Q: What is the target?

A: A cupin 2 conserved barrel domain-containing protein from unclassified Betaproteobacteria, possibly just one domain of it. The site spans several strands and neighbouring loops. Every structure and effect here is predicted, with no binding measurements involved.

Q: The target reads: MNAADGWSITDFRIPIGRHNGSPTALFWAKFMPGAVHKKHRHENCEEIYYVIRGHVHYIPKGVEHFLYNLSKTEPLKAIGIYIGSGSVEKTGYVYMGDVTEADIKARTV

The starting design, an 87-residue helical minibinder, reads: SRIEELAALVERLVRAMESGDGGDGRETVLRMLSRALQQMSEEDAIILLILFVAFRSSGHFNPEKREEVYEDTEEMMEDMFPDDRRQ

This is the structural model for those sequences.
Amino acid sequence: MNAADGWSITDFRIPIGRHNGSPTALFWAKFMPGAVHKKHRHENCEEIYYVIRGHVHYIPKGVEHFLYNLSKTEPLKAIGIYIGSGSVEKTGYVYMGDVTEADIKARTV
Amino acid sequence: SRIEELAALVERLVRAMESGDGGDGRETVLRMLSRALQQMSEEDAIILLILFVAFRSSGHFNPEKREEVYEDTEEMMEDMFPDDRRQ
């Protein structure tokens, strides 16, 4: 995954997943200030992620989403799961495009 | 223990999800999991996510795998929260 796929996560790890026998992935993600994972959807799995400081996001299968650290100073950290996929490559990832100002204004977090 | 309480919760959620798979039952359980995570302490929420993945991998709470899951959980917590290590 790279910038052409909307991927601009500062640090992304999958400590539990397909590589060690799990059909569900657990990921850890760090977004330094200004980092973004642009709009996309997963055709093959649901996603739940917990943004450190208590924000939980449930993403149904096929639902467009993004994560953008708008802070100028603070890293954003998240831990999450791809339910039914052990890797990003198996999620059915579909890049949907840039995050717009309207997308940001519609977000409550 | 708190980990055992969270594991029991996870076991019930995974069993409910597998019983109702293929539709609204699965989404209902995942939304319940999300609500529970929102209401927990950060530490408990992270442990719950890790336990959920472990139960999904093994299909049940295997006592022989339990210590490995907890050790992996603790290692990940140390990587993510180095200043929060228990003294």

One candidate swaps binder Glu27 to Arg and Ile50 to Val. The originals touch target Tyr58 and Leu26, respectively. How would it fare against the template, the best design so far?

A: Likely worse. Val50 reaches target Ile16 as well as Leu26, but Arg27 finds no steady partner. The pose shifts and binder Arg26 loses its salt bridge to target Glu46, which may explain the decline.

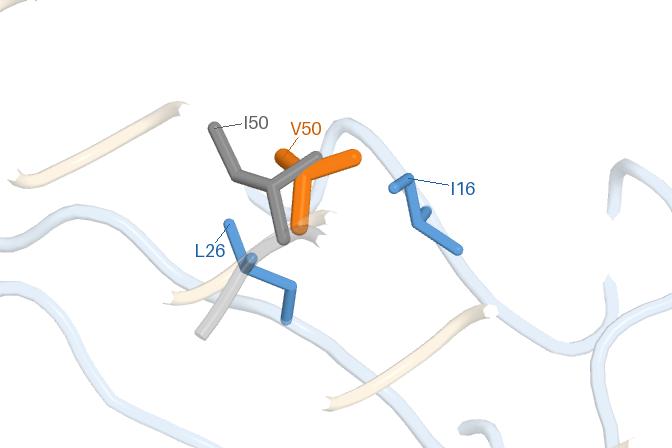
Ile50 to Val beside target Ile16 and Leu26, with the old side chain gray, the new orange and target residues blue. Dashes in these pictures mark polar contacts in a single prediction; only those that persist from model to model count as bonds in the text.

Q: Binder Val53 sits against target Ile16, Thr24, Leu26 and Ile81, and Met80 against Trp28 and Ile79. Do Val53 to Ile and Met80 to Leu leave affinity intact?

A: No, predicted affinity drops. Ile53 keeps the same partners, while Leu80 loses target Ile79. Crowding at 53 or thinner packing at 80 could be responsible.

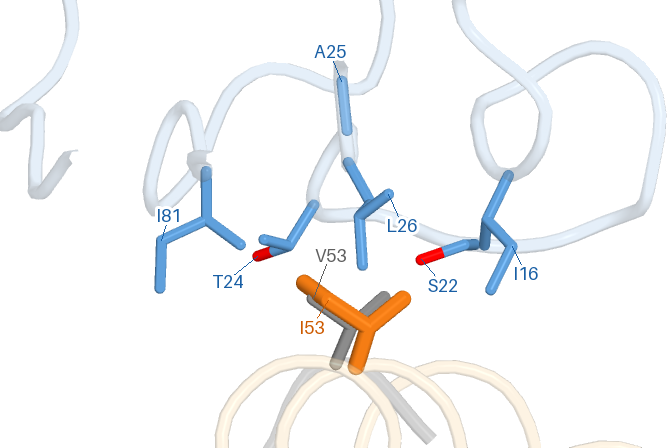
Val53 to Ile, with target Ile16, Thr24, Leu26 and Ile81.

Q: Binder Arg26 pairs with target Glu46, and Leu30 nestles among Glu46, Ile48, Tyr58 and Ile83. How do Arg26 to Gln and Leu30 to Lys affect the favourability of binding?

A: Computed favourability falls sharply, and no reliable binding arrangement emerges. Removing a salt bridge while pushing a charge into a largely nonpolar patch is the probable cause.

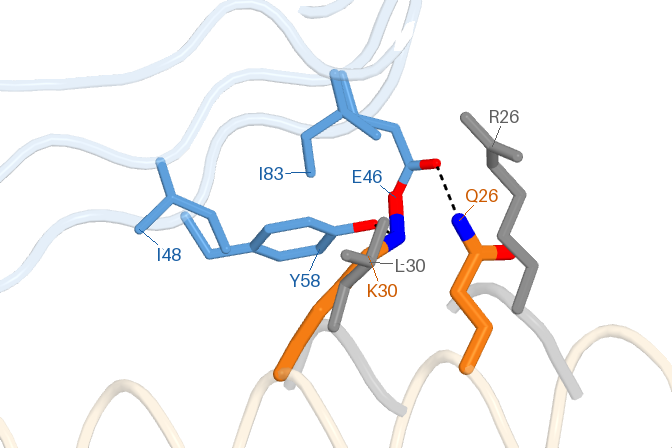
Arg26 to Gln and Leu30 to Lys, near target Glu46, Ile48, Tyr58 and Ile83.

Q: What should Glu27 to Arg, Glu42 to Pro, Asp72 to Asn and Met80 to Leu do to binding? Glu27 touches target Tyr58, Glu42 touches Tyr50 and Ile52, Asp72 nothing steadily, and Met80 Trp28 and Ile79.

A: Probably strengthen it, so this becomes the template. Arg27 meets target Tyr58 and Pro60, and Pro42 keeps Tyr50. Asn72 hydrogen-bonds to the backbone of target Pro15, while Leu80 rests on Trp28 and bonds through its backbone to Lys77. Better anchoring of the fourth helix may help, but no swap is isolated, and Arg27 and Leu80 also appear in losing candidates.

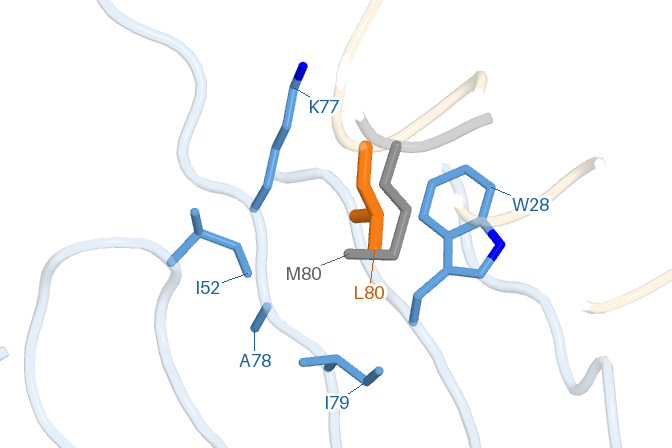
Met80 to Leu, with target Trp28, Lys77 and Ile79.

Q: Take Gln38 to Glu, Ile50 to Val, Phe61 to Tyr and Glu68 to Pro. Gln38 bonds to the backbone of target Val56, Ile50 touches Leu26, Phe61 covers Asn20 through Ser22, and Glu68 grazes His19 and Asn20. Is affinity lost or gained?

A: A large loss is predicted, with no dependable pose. Glutamate lacks glutamine's hydrogen-bond donor, and proline may disrupt the fourth helix.

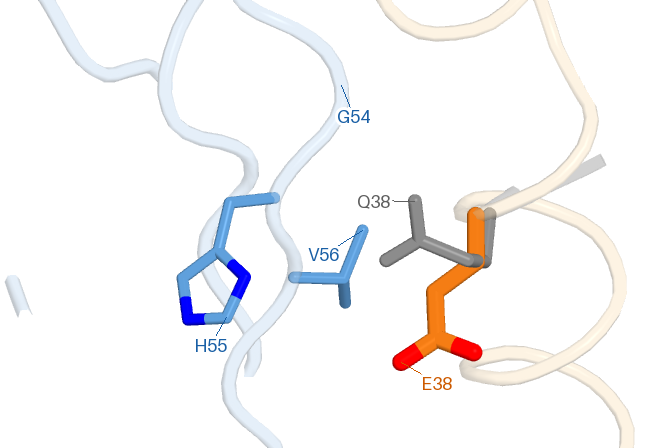
Gln38 to Glu, beside target Gly54, His55 and Val56.

Q: Binder Leu49 lies on target Ile79 and Ile81, while Ala54 has no steady contact. How would Leu49 to Met with Ala54 to Val fare?

A: Likely on par, so the template stays. Met49 keeps both isoleucines and adds target Gly80, and Val54 stays off the target. One flexible nonpolar chain seems to replace another.

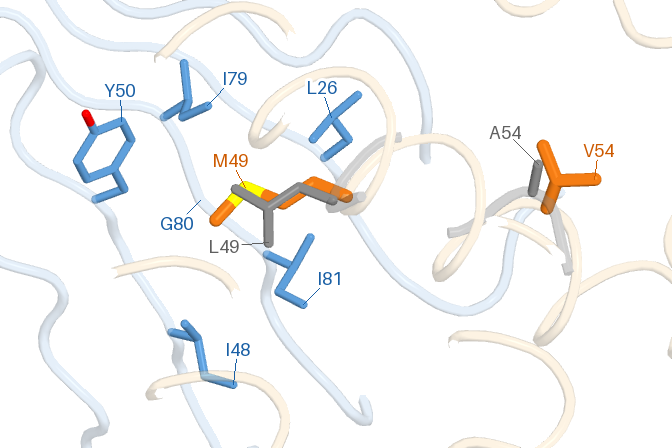
Leu49 to Met and Ala54 to Val, with target Ile79, Gly80 and Ile81.

Q: Does affinity survive Glu43 to Arg, Ala45 to Glu and Arg56 to His? Glu43 brushes target Arg53, Ala45 touches Tyr50, and Arg56 bonds to Thr24 and touches Ile83.

A: No, modelled affinity plunges, and the binder's placement becomes uncertain. Glu45 may be too large and charged for its spot, Arg43 may repel target Arg53, and His56 may fall short of Thr24.

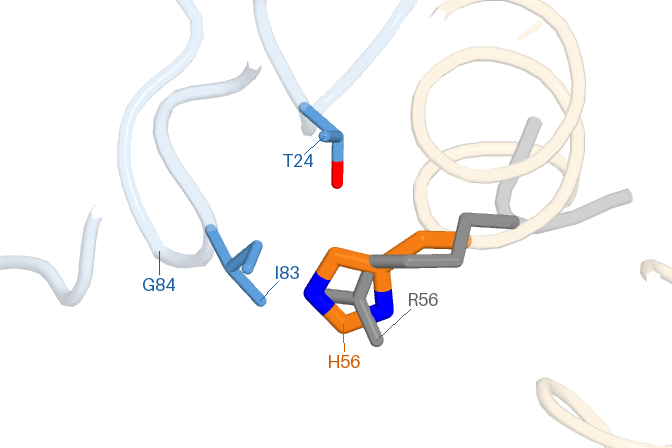
Arg56 to His, overlaid on the template's pose near target Thr24 and Ile83.

Q: How is favourability affected by Arg26 to Gly, Leu37 to Phe and Glu43 to Ala? The originals meet target Glu46, Val56 and, faintly, Arg53.

A: It is predicted to go far down, leaving no convincing complex. Glycine gives up the salt bridge and tends to loosen helices, while phenylalanine may crowd target Val56.

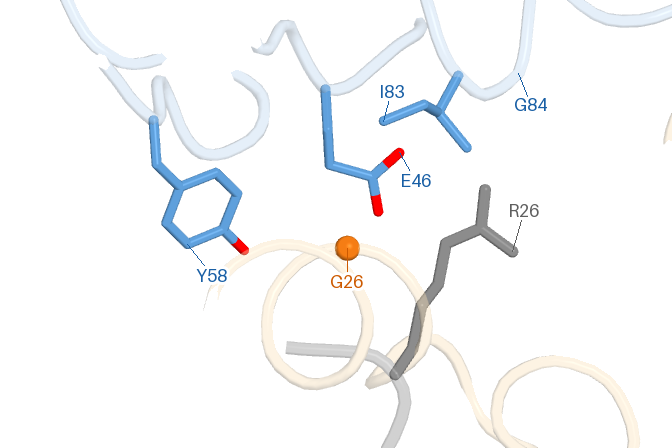
Arg26 to Gly, overlaid on the template's pose near target Glu46, Tyr58 and Ile83.

Q: Binder Asp24 has no steady partner, Lys65 touches target Asn20, and Asp79 meets Trp28 and Lys77. What would you expect from Asp24 to Arg, Lys65 to Asp and Asp79 to Glu?

A: Probably stronger binding, and all three enter the template. Arg24 stays free and Asp65 keeps target Asn20. The longer Glu79 retains Trp28 and forms a salt bridge with target Lys30, a possible benefit despite the like charge of nearby Asp11.

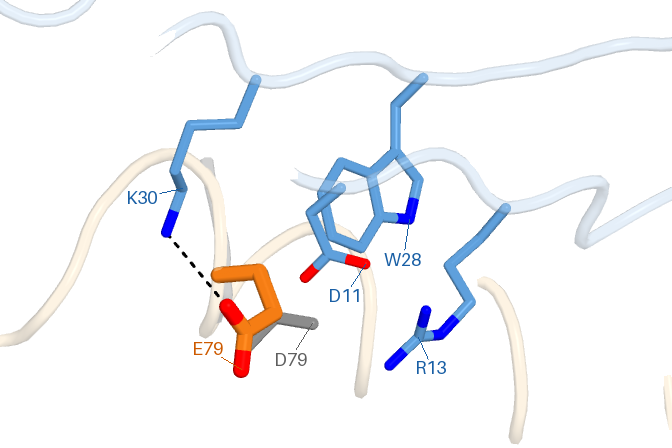
Asp79 to Glu, with target Asp11, Trp28 and Lys30.

Q: Do Arg31 to Tyr, Ile46 to Tyr, Val53 to Leu and Phe81 to His lose or gain affinity? The originals touch target Tyr58, Ile79, the patch around Leu26, and Ile52, respectively.

A: They lose heavily in the prediction, with no trustworthy pose. Extra bulk at binder positions 46 and 53 may keep the third helix from seating.

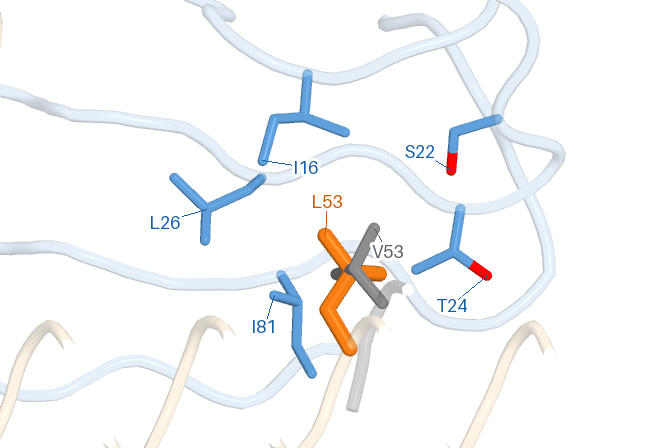
Val53 to Leu, with target Ile16, Thr24, Leu26 and Ile81.

Q: How would Leu49 to Met fare alongside Phe55 to His? Leu49 rests on target Ile79 and Ile81, and Phe55 has no lasting contact.

A: Likely level with the template, which stands. Met49 again adds target Gly80, and His55 stays clear, so the nonpolar packing seems preserved.

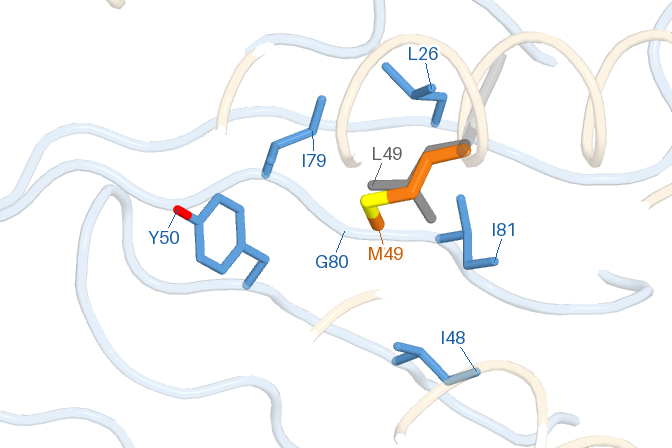
Leu49 to Met, over target Ile79, Gly80 and Ile81.

Q: Is affinity intact after Leu49 to His, Glu79 to Tyr and Phe81 to Leu? Leu49 covers those same isoleucines, Glu79 meets target Trp28 and Lys30, and Phe81 touches Ile52.

A: No, computed affinity drops. His49 puts a polar ring on the isoleucines, Tyr79 trades the salt bridge for a hydrogen bond to target Asp11, and Leu81 keeps Ile52. Several contacts with target Asn20 also vanish. Any of these could contribute.

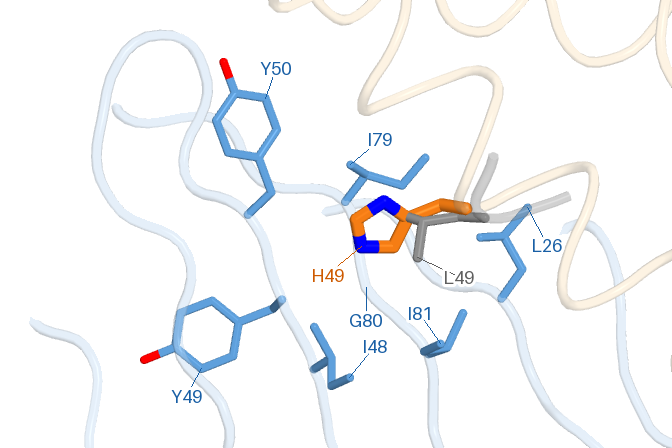
Leu49 to His, over target Ile79, Gly80 and Ile81.

Q: Binder Ala45 touches target Tyr50, Leu49 the isoleucine pair, and Met76 Leu26 and Trp28. How does favourability respond to Ala45 to His, Leu49 to Tyr and Met76 to Ala?

A: It goes steeply down in the model, and no clear pose remains. Two new rings probably overfill the interface, while alanine leaves a gap.

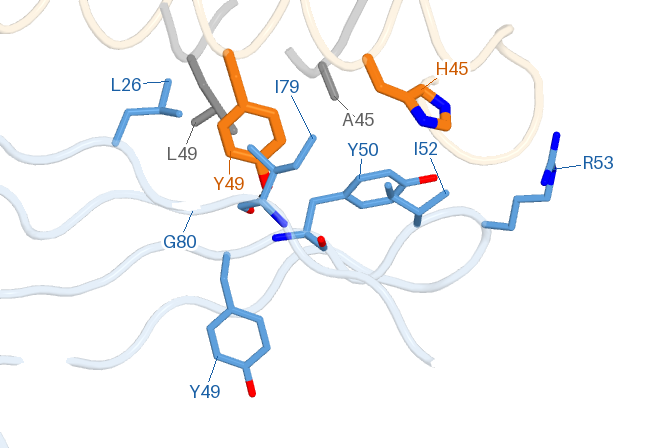
Leu49 to Tyr and Ala45 to His, near target Tyr50, Ile52 and Ile79.

Q: What might Arg26 to Ala, Gln38 to Val and Met76 to Gln do to binding? The originals contact target Glu46, Val56, and Leu26 with Trp28.

A: Probably weaken it greatly, with no credible docking. The salt bridge is again removed, and a polar amide is a likely poor match for target Leu26 and Trp28.

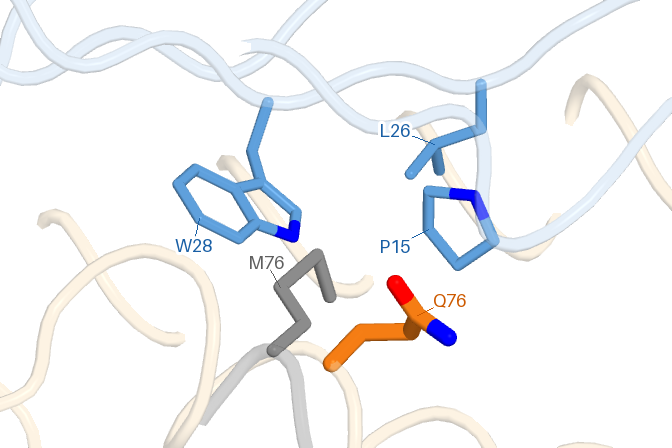
Met76 to Gln, overlaid on the template's pose near target Pro15, Leu26 and Trp28.

Q: Binder Leu30 fills the patch around target Ile48, and Phe61 touches Asn20 and Ser22. Do Leu30 to Glu and Phe61 to Ala lose or gain affinity?

A: Predicted affinity falls a long way, and the pose is unresolved. Glu30 would bury a charge beside the like-charged target Glu46, and Ala61 sheds an aromatic contact.

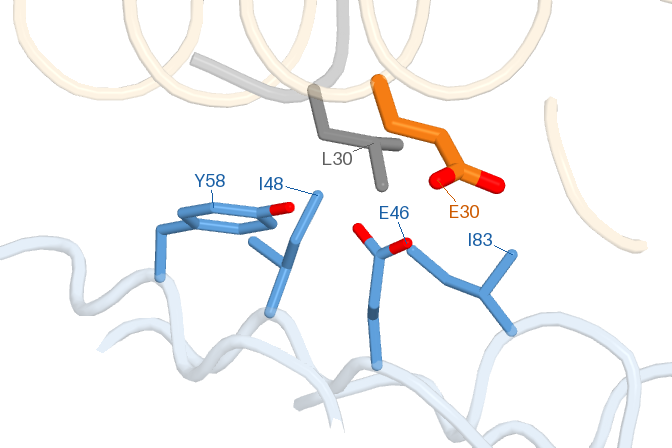
Leu30 to Glu, among target Glu46, Ile48, Tyr58 and Ile83.

Q: How would Leu33 to Met, Leu37 to Ile and Met76 to Phe fare? The originals touch target Ile48, Val56, and Leu26 with Trp28.

A: Likely worse. Met33 only skims target Ile48 and Ile81, Ile37 adds Tyr50, and Phe76 gains Pro15 and Ile79 but loses Trp28. Some contacts with target Ile16 and Asn20 disappear too, suggesting shape matters even among nonpolar residues.

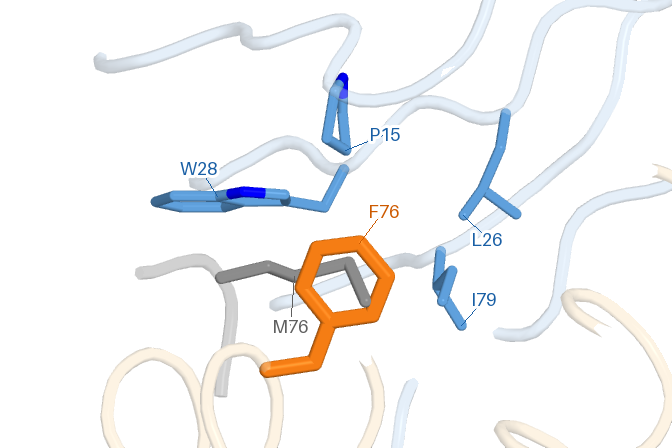
Met76 to Phe, with target Pro15, Leu26, Trp28 and Ile79.

Q: Binder Ala54 has no steady contact, and Ser57 grazes target Gly21 through Pro23. Do Ala54 to Val and Ser57 to His leave affinity intact?

A: Predicted affinity actually increases, making this the template. His57 lies against target Pro23 and hydrogen-bonds to Thr24, and binder His60 also reaches Pro23. Val54 still touches nothing steadily and belonged to a neutral candidate earlier, so His57 is the likelier contributor, though it is never tried alone.

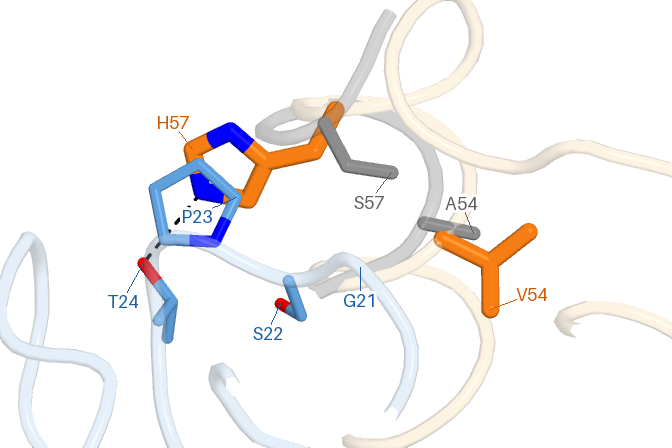
Ser57 to His and Ala54 to Val, with target Gly21, Ser22, Pro23 and Thr24.

Q: Which design is best overall?

A: That one, predicted to be far better than the start, with a confident interface. It carries Arg24, Arg27, Pro42, Val54, His57, Asp65, Asn72, Glu79 and Leu80, and reads: SRIEELAALVERLVRAMESGDGGRGRRTVLRMLSRALQQMSPEDAIILLILFVVFRHSGHFNPEDREEVYENTEEMMEELFPDDRRQ

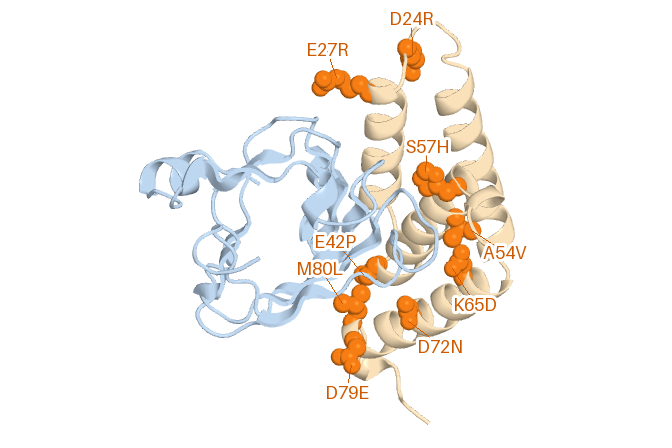
The final complex, with the target pale blue, the binder pale orange and the changed side chains as orange spheres.

Q: What does this target want from a binder?

A: The predictions favor a closely fitted nonpolar core on the strands. That means binder Leu30 against target Ile48 and Tyr58, a small Ala45 against Tyr50, leucine or methionine at 49 over Ile79 and Ile81, a compact Val53, and Met76 on Leu26 and Trp28.

Around that core they favor polar anchors: binder Arg26 paired with target Glu46, Gln38 and Asn72 bonding to target backbone, and His57 reaching Thr24. Since the swaps come in groups, each preference is an inference. The predictions argue against removing Arg26, charging position 30, enlarging 45 or 53, and placing polar rings at 49.